The surface this nanobody covers on its target, a Streptomyces SMI1/KNR4 family protein, is a helical stretch of mixed charged and nonpolar side chains, together with neighboring strands and loops. All structures and binding outcomes here are computed predictions, not assay results.

Target sequence: MTVLAEITALLGEPRFHWSDPEPWRALEAELGVRFPADYRAFVDAYGPVLVNDQLWFGHPGAQHGDLGRAIKADIEAWADVPEELAPPHPVGSAPGELLPWGSGSSGETVFFRIPATEGGDWRVGVVEHDEGTYEEHDMTFGAWMLAYLQGRDVTVCSRNFAPDGPFYRSIG

Starting nanobody sequence: DVQLQASGGGSVQAGGSLRLSCVASQNVSRFPMMGWYRQVPGSQRERVALIANGKTHYAGSVEGRFTISRDNAKNSIYLQMNNLKPEDSAVYYCRAKSMYLYWGQGTQVTVSS

Modelled complex:
Amino acid sequence: MTVLAEITALLGEPRFHWSDPEPWRALEAELGVRFPADYRAFVDAYGPVLVNDQLWFGHPGAQHGDLGRAIKADIEAWADVPEELAPPHPVGSAPGELLPWGSGSSGETVFFRIPATEGGDWRVGVVEHDEGTYEEHDMTFGAWMLAYLQGRDVTVCSRNFAPDGPFYRSIG
Amino acid sequence: DVQLQASGGGSVQAGGSLRLSCVASQNVSRFPMMGWYRQVPGSQRERVALIANGKTHYAGSVEGRFTISRDNAKNSIYLQMNNLKPEDSAVYYCRAKSMYLYWGQGTQVTVSS
């Protein structure tokens, strides 16, 4: 069973089925990155979406919920944050940096940690709003998302948002 | 989209006080970052005060005189400006990060000698 199939079993049938690869190609070219395939597949199936009234995902082809616009806004905002308030790695799209891709309703920013060396594994990092604590999970996107949907503490307070099981609302 | 409405500017004598307000169209308790910036004509906009990750930061030129605060019940942030100096004269803007980065329209502060 693919990781997307496992996600669908928990979250319910997706409402979107984006099939045009050009928005991804354009965004990837602009940022100089290649997003993990499992992340793209999830976003193509569900995005733009709010999961559990907590975790927001954009789509690079959407007018409302434009992922590229959101990523660039995060990079700009974090570049303006003084070092004493910033996460332990630079925010951006270069190797070793934190690439923002999502946000939580509690003020979290969710990142990919881009590997510093070519061929390394992409990880998921989270900065929570109130304490500014950074936590990095040695997980693929798919593993992280499954853990989140299963109620594991991979974001602050994930269990408190879906006591009756995972759900989503499409944006737009 | 978030709309930000800045207000509270005006004219005041040196040594005086003003309180700027910025009302957001959405709940501010969940914004990762909010701040106040100012601009004098012909200069770049400069950061005056920032709330990020539950913490505050101030430009050195205003530290000890200005206080940024947030009122979640009123969807607002404030800038309390005390002991104002003529060099504090500028257009002040609020900025918030939500899904995207949003700016309010400016409010003029003029401090006379």
């Amino acid at each position: 069973m693919t990781v997307l199939a496992e996600i669908t079993a928990l979250l319910g049938e997706p409402r979107f089925h984006w099939s045009d690869p050009e928005p991804w190609r354009a965004l990837e070219a602009e940022l100089g990155v290649r997003f993990p395939a499992d992340y793209r597949a999830f976003v193509d199936a569900y995005g733009p979406v709010l999961v559990n009234d907590q975790l927001w995902f954009g789509h690079p082809g959407a007018q409302h919920g434009d992922l590229g616009r959101a990523i660039k806004a995060d990079i700009e905002a974090w570049a303006d944050v003084p070092e004493e308030l910033a996460p332990p790695h630079p925010v951006g799209s270069a190797p070793g940096e934190l690439l923002p891709w999502g946000s939580g309703s509690s003020g979290e920013t969710v990142f990919f940690r881009i590997p510093a060396t070519e061929g390394g594994d992409w990880r998921v990092g989270v900065v929570e709003h109130d304490e500014g604590t950074y936590e990095e999970h040695d997980m693929t996107f798919g593993a992280w998302m499954l853990a989140y949907l299963q109620g594991r503490d991979v974001t602050v307070c994930s269990r408190n948002f879906a006591p009756d099981g995972p759900f989503y609302r499409s944006i737009g | 989209d978030v709309q930000l409405q800045a207000s509270g500017g005006g004219s005041v004598q040196a040594g005086g006080s003003l309180r700027l307000s910025c009302v957001a169209s959405q709940n501010v308790s969940r914004f990762p970052m909010m701040g106040w910036y100012r601009q004098v004509p012909g200069s770049q906009r400069e950061r005056v005060a920032l709330i990020a990750n539950g913490k505050t930061h101030y430009a050195g030129s205003v530290e000890g005189r200005f206080t940024i605060s947030r009122d979640n019940a009123k969807n607002s942030i404030y800038l309390q400006m005390n002991n104002l100096k003529p060099e504090d004269s500028a257009v002040y803007y609020c900025r918030a990060k939500s899904m995207y980065l949003y700016w309010g329209q400016g409010t003029q502060v003029t401090v006379s000698s």

Residues are numbered sequentially along each chain, not by an antibody scheme. Every mutation is in the binder, and each variant is built on and compared with the incumbent, the best design so far.

## Variant 1: K97L

Binder Lys97, in CDR3, lies against target Ala73, Asp74 and Ala77 and forms a salt bridge with Asp74. Would ordering K97L give a better binder?

No, a far worse one is predicted, with no reliable binding pose. Leaving target Asp74 without a positive partner is the likely cost.

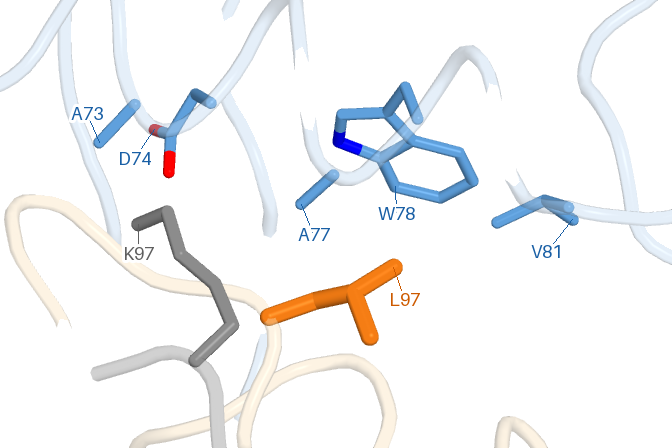
K97L near target Ala73, Asp74 and Ala77, with the old side chain gray, the new one orange and target residues blue. These views use one predicted model apiece and draw its polar contacts as dashes; the description keeps to bonds found in a majority of the models.

## Variant 2: M33Y, R95Y, M99I, Y100K

Binder Met33 touches target Ala77, Trp78 and Val81, while binder Arg95 pairs with target Asp80. Binder Met99 meets target Trp56, and binder Tyr100 contacts target Gly65, Asp66, Arg69 and Ala70. Is this variant stronger than the incumbent?

No, it is predicted to be much weaker. No dependable complex emerges, so the blame cannot be divided, though losing a salt bridge may contribute.

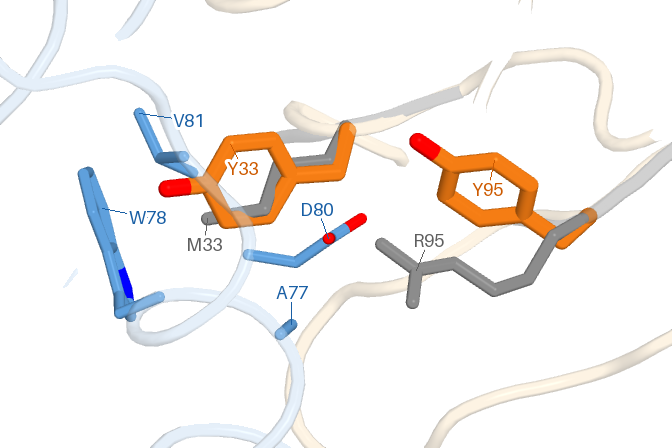
M33Y and R95Y laid onto the earlier design's pose, near target Ala77, Trp78, Asp80 and Val81.

## Variant 3: S29E

Binder Ser29, in CDR1, only grazes target His129. What does S29E do to the strength of the complex?

Nothing notable, by prediction. Glutamate stays just as peripheral, probably too far out for its charge to matter, and is not kept.

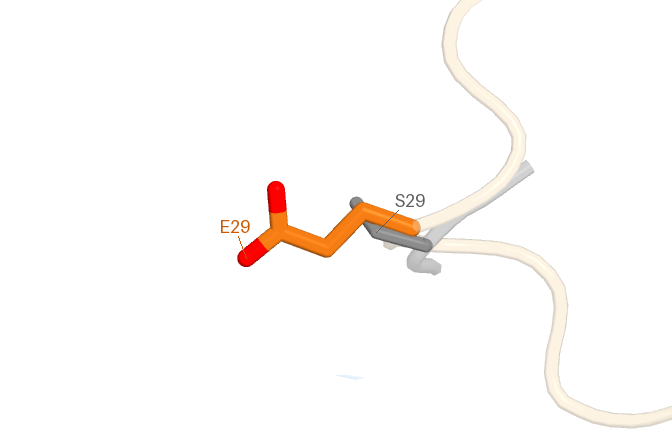
S29E, with no target residue close enough to draw.

## Variant 4: F31W

Binder Phe31, also in CDR1, hardly reaches target His129. Does F31W gain or lose affinity?

Neither; predicted affinity is conserved. Binder Arg30 picks up contact with target Ser106, but the larger ring apparently finds nothing new to cover. The starting design remains the incumbent.

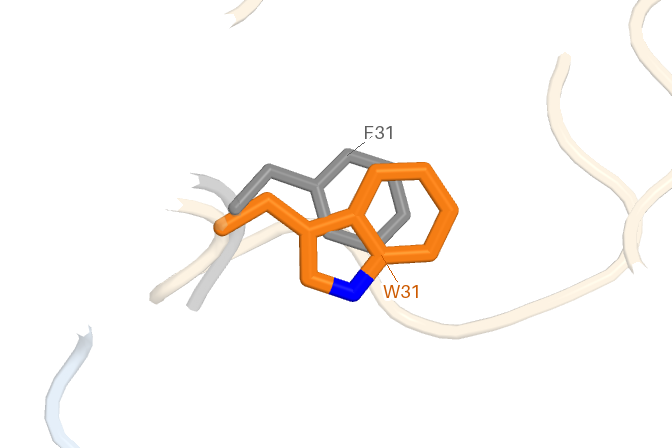
F31W, with no target residue near enough to show.

## Variant 5: S29N, F31L, G54F, L101F

Binder Ser29 and Phe31 skim target His129, whose backbone hydrogen-bonds to that of binder Gly54. Binder Leu101 rests on target Ala73 and Glu76. Are these mutations a good or bad idea for binding?

A bad idea; predicted binding drops sharply, and the nanobody's placement becomes uncertain. Either new phenylalanine might crowd the interface, but no single cause is isolated.

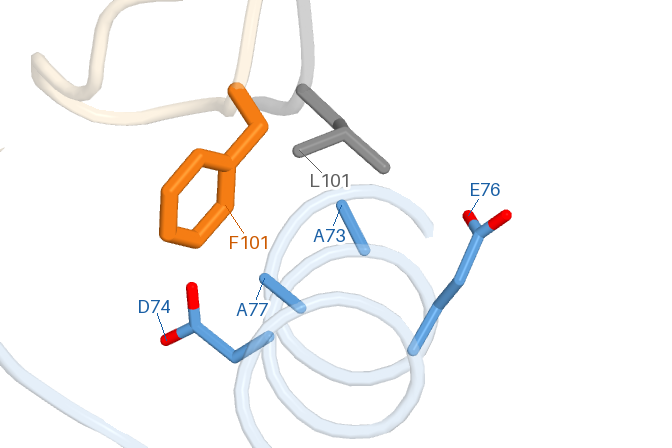
L101F beside target Ala73, Asp74, Glu76 and Ala77.

## Variant 6: Y100Q

Binder Tyr100, in CDR3, hydrogen-bonds to the backbone of target Gly65 and Asp66 and leans on Arg69 and Ala70. Say we engineer in Y100Q: gain, loss or no real change?

A large predicted loss. Glutamine makes no lasting target contact, and binder Lys97 slips off target Ala73. Tyrosine's ring probably both covers the helix and holds its hydroxyl within reach of the loop.

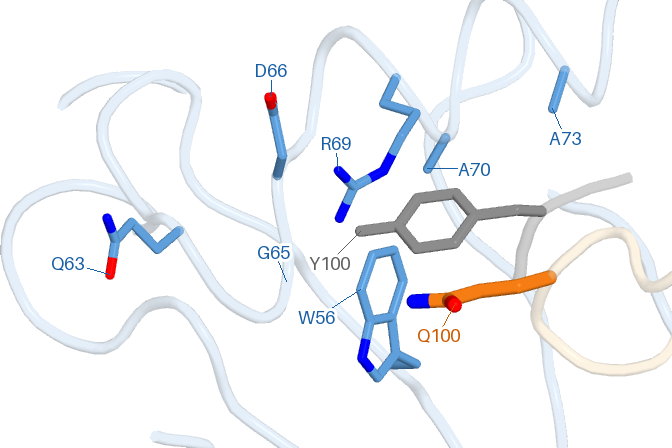
Y100Q near target Gly65, Asp66, Arg69 and Ala70.

## Variant 7: A52V

Binder Ala52, in CDR2, just brushes target Leu85. Would ordering A52V give a better binder?

Yes, a better one is predicted, and it becomes the incumbent. Valine nestles against target Trp78, Val81 and Leu85, likely filling hydrophobic space that alanine leaves open. Nearby, binder Asn53 and Gly54 lose hydrogen bonds, while Asn53 gains contact with target His129 and binder Lys55 bonds to the backbone of target Glu131.

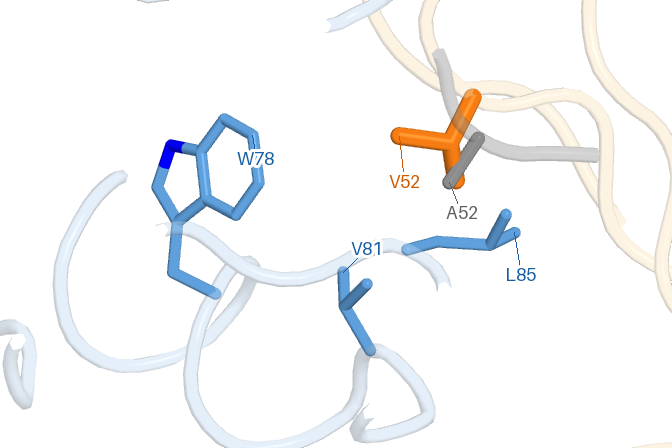
A52V beside target Trp78, Val81 and Leu85.

## Variant 8: Y100V

Binder Tyr100 still spans from target Arg69 and Ala70 to the backbone of Gly65 and Asp66. Is the Y100V variant stronger than the incumbent?

No, far weaker in the prediction. Valine touches target Arg69 and Ala73 but makes neither hydrogen bond, and binder Lys97 loses contact with target Ala73. A short nonpolar side chain seems unable to replace tyrosine's reach and hydroxyl.

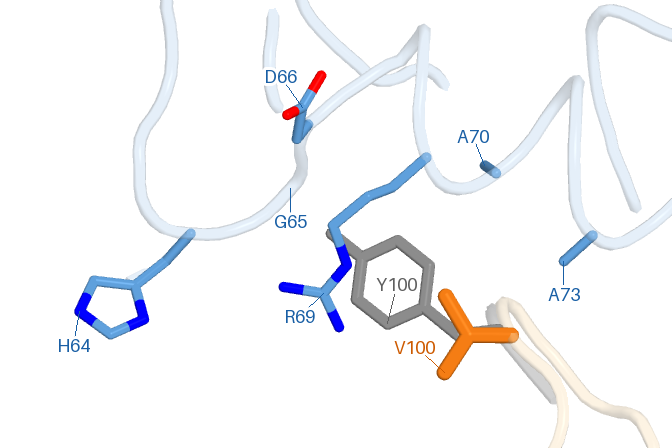
Y100V near target Gly65, Asp66, Arg69, Ala70 and Ala73.

## Variant 9: L101R

Binder Leu101, in CDR3, now sits against target Glu76. What does L101R do to the strength of the complex?

It greatly weakens the modelled complex, leaving no trustworthy pose. Arginine could in principle pair with glutamate, and the contacts do not explain why it fares so poorly.

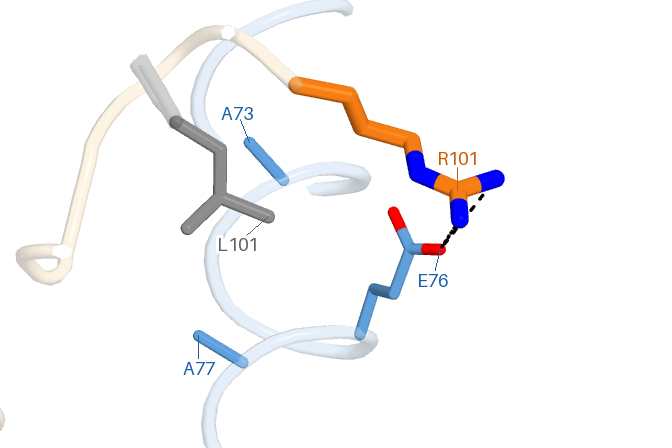
L101R beside target Ala73, Glu76 and Ala77.

## Variant 10: K97L with Val52 present

Binder Lys97 retains its contacts with target Ala73 and Ala77 and its salt bridge to Asp74. Does K97L gain or lose affinity in this background?

It loses a great deal of predicted affinity, and again no pose is convincing. The added CDR2 packing apparently cannot offset an unpaired target Asp74.

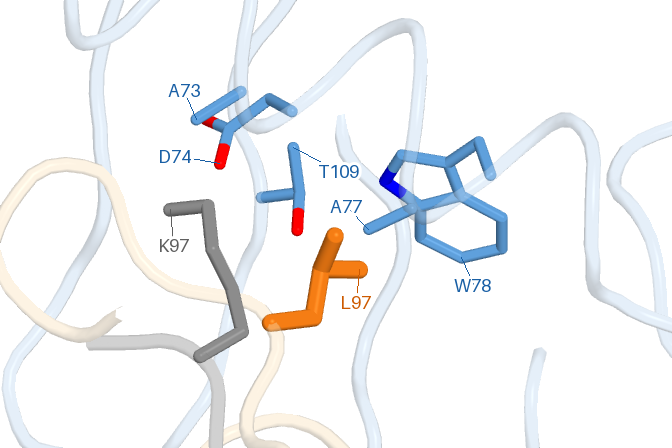
K97L near target Ala73, Asp74, Ala77 and Thr109.

## Variant 11: R30S, L50G, K97R, Y100T

Binder Arg30 grazes target Ser105, and binder Leu50 skims target Asp80 and Pro82. Binder Lys97 pairs with target Asp74, while binder Tyr100 bonds to target Gly65 and Asp66. Is replacing all four a good or bad idea?

A bad idea; computed binding falls steeply. Binder Arg97 keeps the salt bridge but not the packing, Gly50 loses touch, and Ser30 and Thr100 make only glancing contacts. Binder Arg47 also loses its salt bridge to target Asp80. Given the earlier variants, removing tyrosine is a likely contributor.

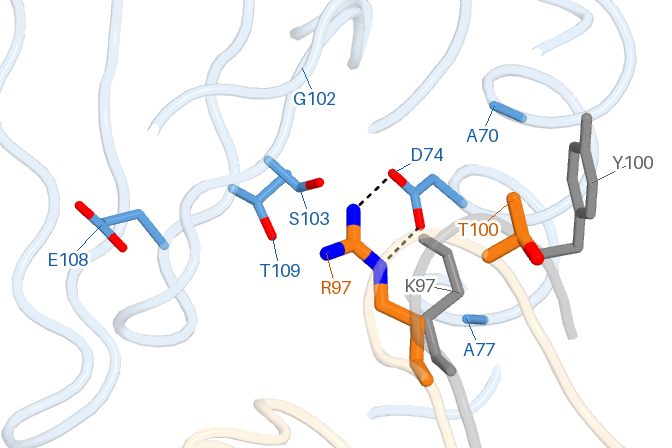
K97R and Y100T near target Ala70, Asp74 and Ala77.

## Variant 12: N53H

Binder Asn53, in CDR2, touches target His129 and Gly132. Say we engineer in N53H: gain, loss or no real change?

No real change is predicted, so asparagine stays. Histidine adds contact with target Trp78 and Val127 and a hydrogen bond to the backbone of Gly107. The contacts alone do not explain why this brings no benefit.

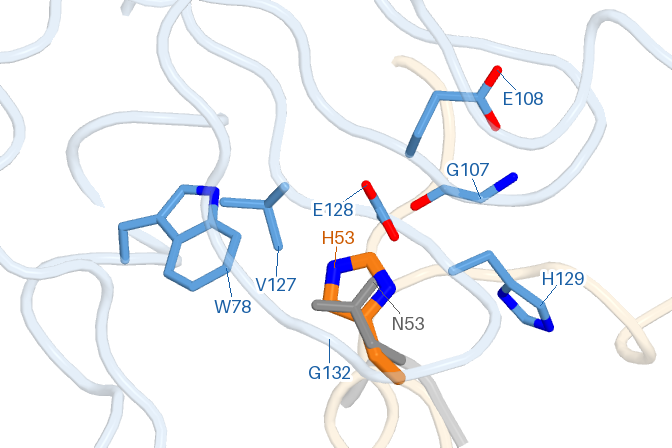
N53H among target Trp78, Gly107, Val127, His129 and Gly132.

## Variant 13: S29T, L50F, G54A, K55R

Binder Ser29, Leu50 and Gly54 scarcely meet the target, while binder Lys55 touches target Leu85 and bonds to the backbone of Glu131. Would ordering these mutations give a better binder?

No, a worse one is expected. Yet binder Phe50 covers target Val81 and Pro82, and binder Ala54 and Arg55 add hydrogen bonds to the target backbone at Asp130 and Leu85, respectively. Strain in CDR2 might outweigh these additions, but the contacts reveal no cause.

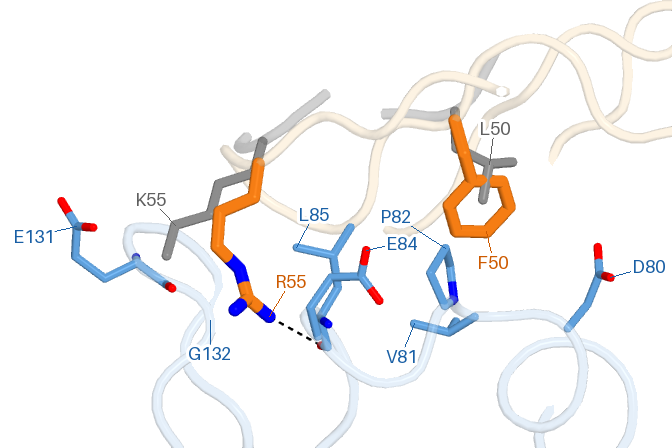
K55R and L50F near target Val81, Pro82, Leu85 and Glu131.

## Variant 14: M99I

Binder Met99, in CDR3, rests on target Trp56. Is the M99I variant stronger than the incumbent?

Yes, it is predicted to be stronger, and M99I is carried forward with A52V. Isoleucine meets the same tryptophan, and the backbone of binder Phe31 gains a hydrogen bond to target His129. The branched, less flexible side chain may steady CDR3.

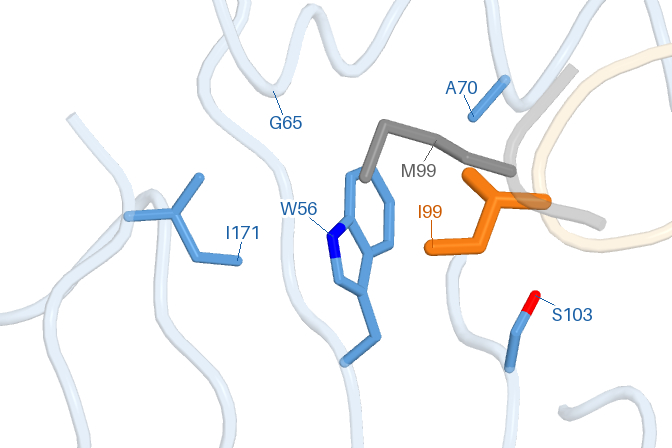
M99I near target Trp56, Ala70 and Ser103.

## Variant 15: R30S, P32K, K97L, S98A

Binder Arg30 now touches target Ser106 and His129 and pairs with Asp130, while binder Pro32 meets target Gly107. Binder Lys97 bridges to target Asp74, and binder Ser98 brushes target Ser103. What do these mutations do to the strength of the complex?

They strengthen it in the prediction, and all four are kept. Binder Lys32 takes over the salt bridge to target Asp74, hydrogen-bonds to Ser103 and lies along Gly107, Glu108 and Thr109. Binder Leu97 covers target Ala73, Asp74 and Ala77, binder Ser30 meets target Ser105, and binder Ala98 makes little contact. Supplying the charge from CDR1 probably makes leucine acceptable at 97, although no mutation can be credited alone.

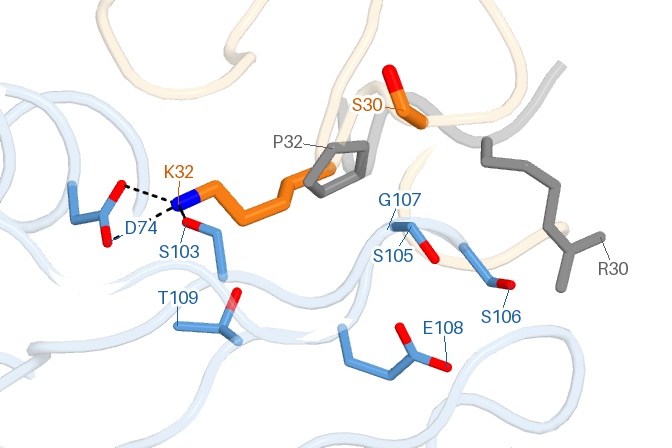
P32K and R30S near target Asp74, Ser103, Ser105 and Gly107.

## What this target wants

The best design carries R30S, P32K, A52V, K97L, S98A and M99I. It is predicted to bind far better than the start, with a confidently modelled interface.

Final sequence: DVQLQASGGGSVQAGGSLRLSCVASQNVSSFKMMGWYRQVPGSQRERVALIVNGKTHYAGSVEGRFTISRDNAKNSIYLQMNNLKPEDSAVYYCRALAIYLYWGQGTQVTVSS

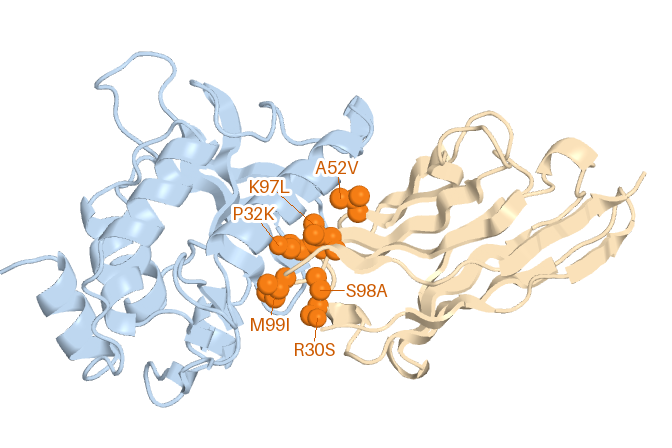
The final complex, with the target pale blue, the binder pale orange and side chains that differ from the start as orange spheres.

The predictions favor a positive partner for target Asp74, supplied by lysine at binder position 97 or, in the best design, 32. They favor tyrosine at binder position 100, reaching across the helix to the loop backbone. Branched hydrophobic side chains suit the other key spots: binder Val52 against target Trp78, Val81 and Leu85, binder Ile99 on target Trp56, and binder Leu101 on target Glu76.

Binder Met33 shares the hydrophobic patch with Val52, and binder Tyr37, Arg47 and Arg95 offer hydrogen bonds and positive charge to target Asp80, though none of these four is tested alone.

The predictions argue against leaving target Asp74 unpaired, replacing binder Tyr100, or putting arginine at binder position 101. They show no reward for the larger side chains tried singly at binder positions 29, 31 and 53, so added bulk or extra contacts alone are no reason to keep a mutation.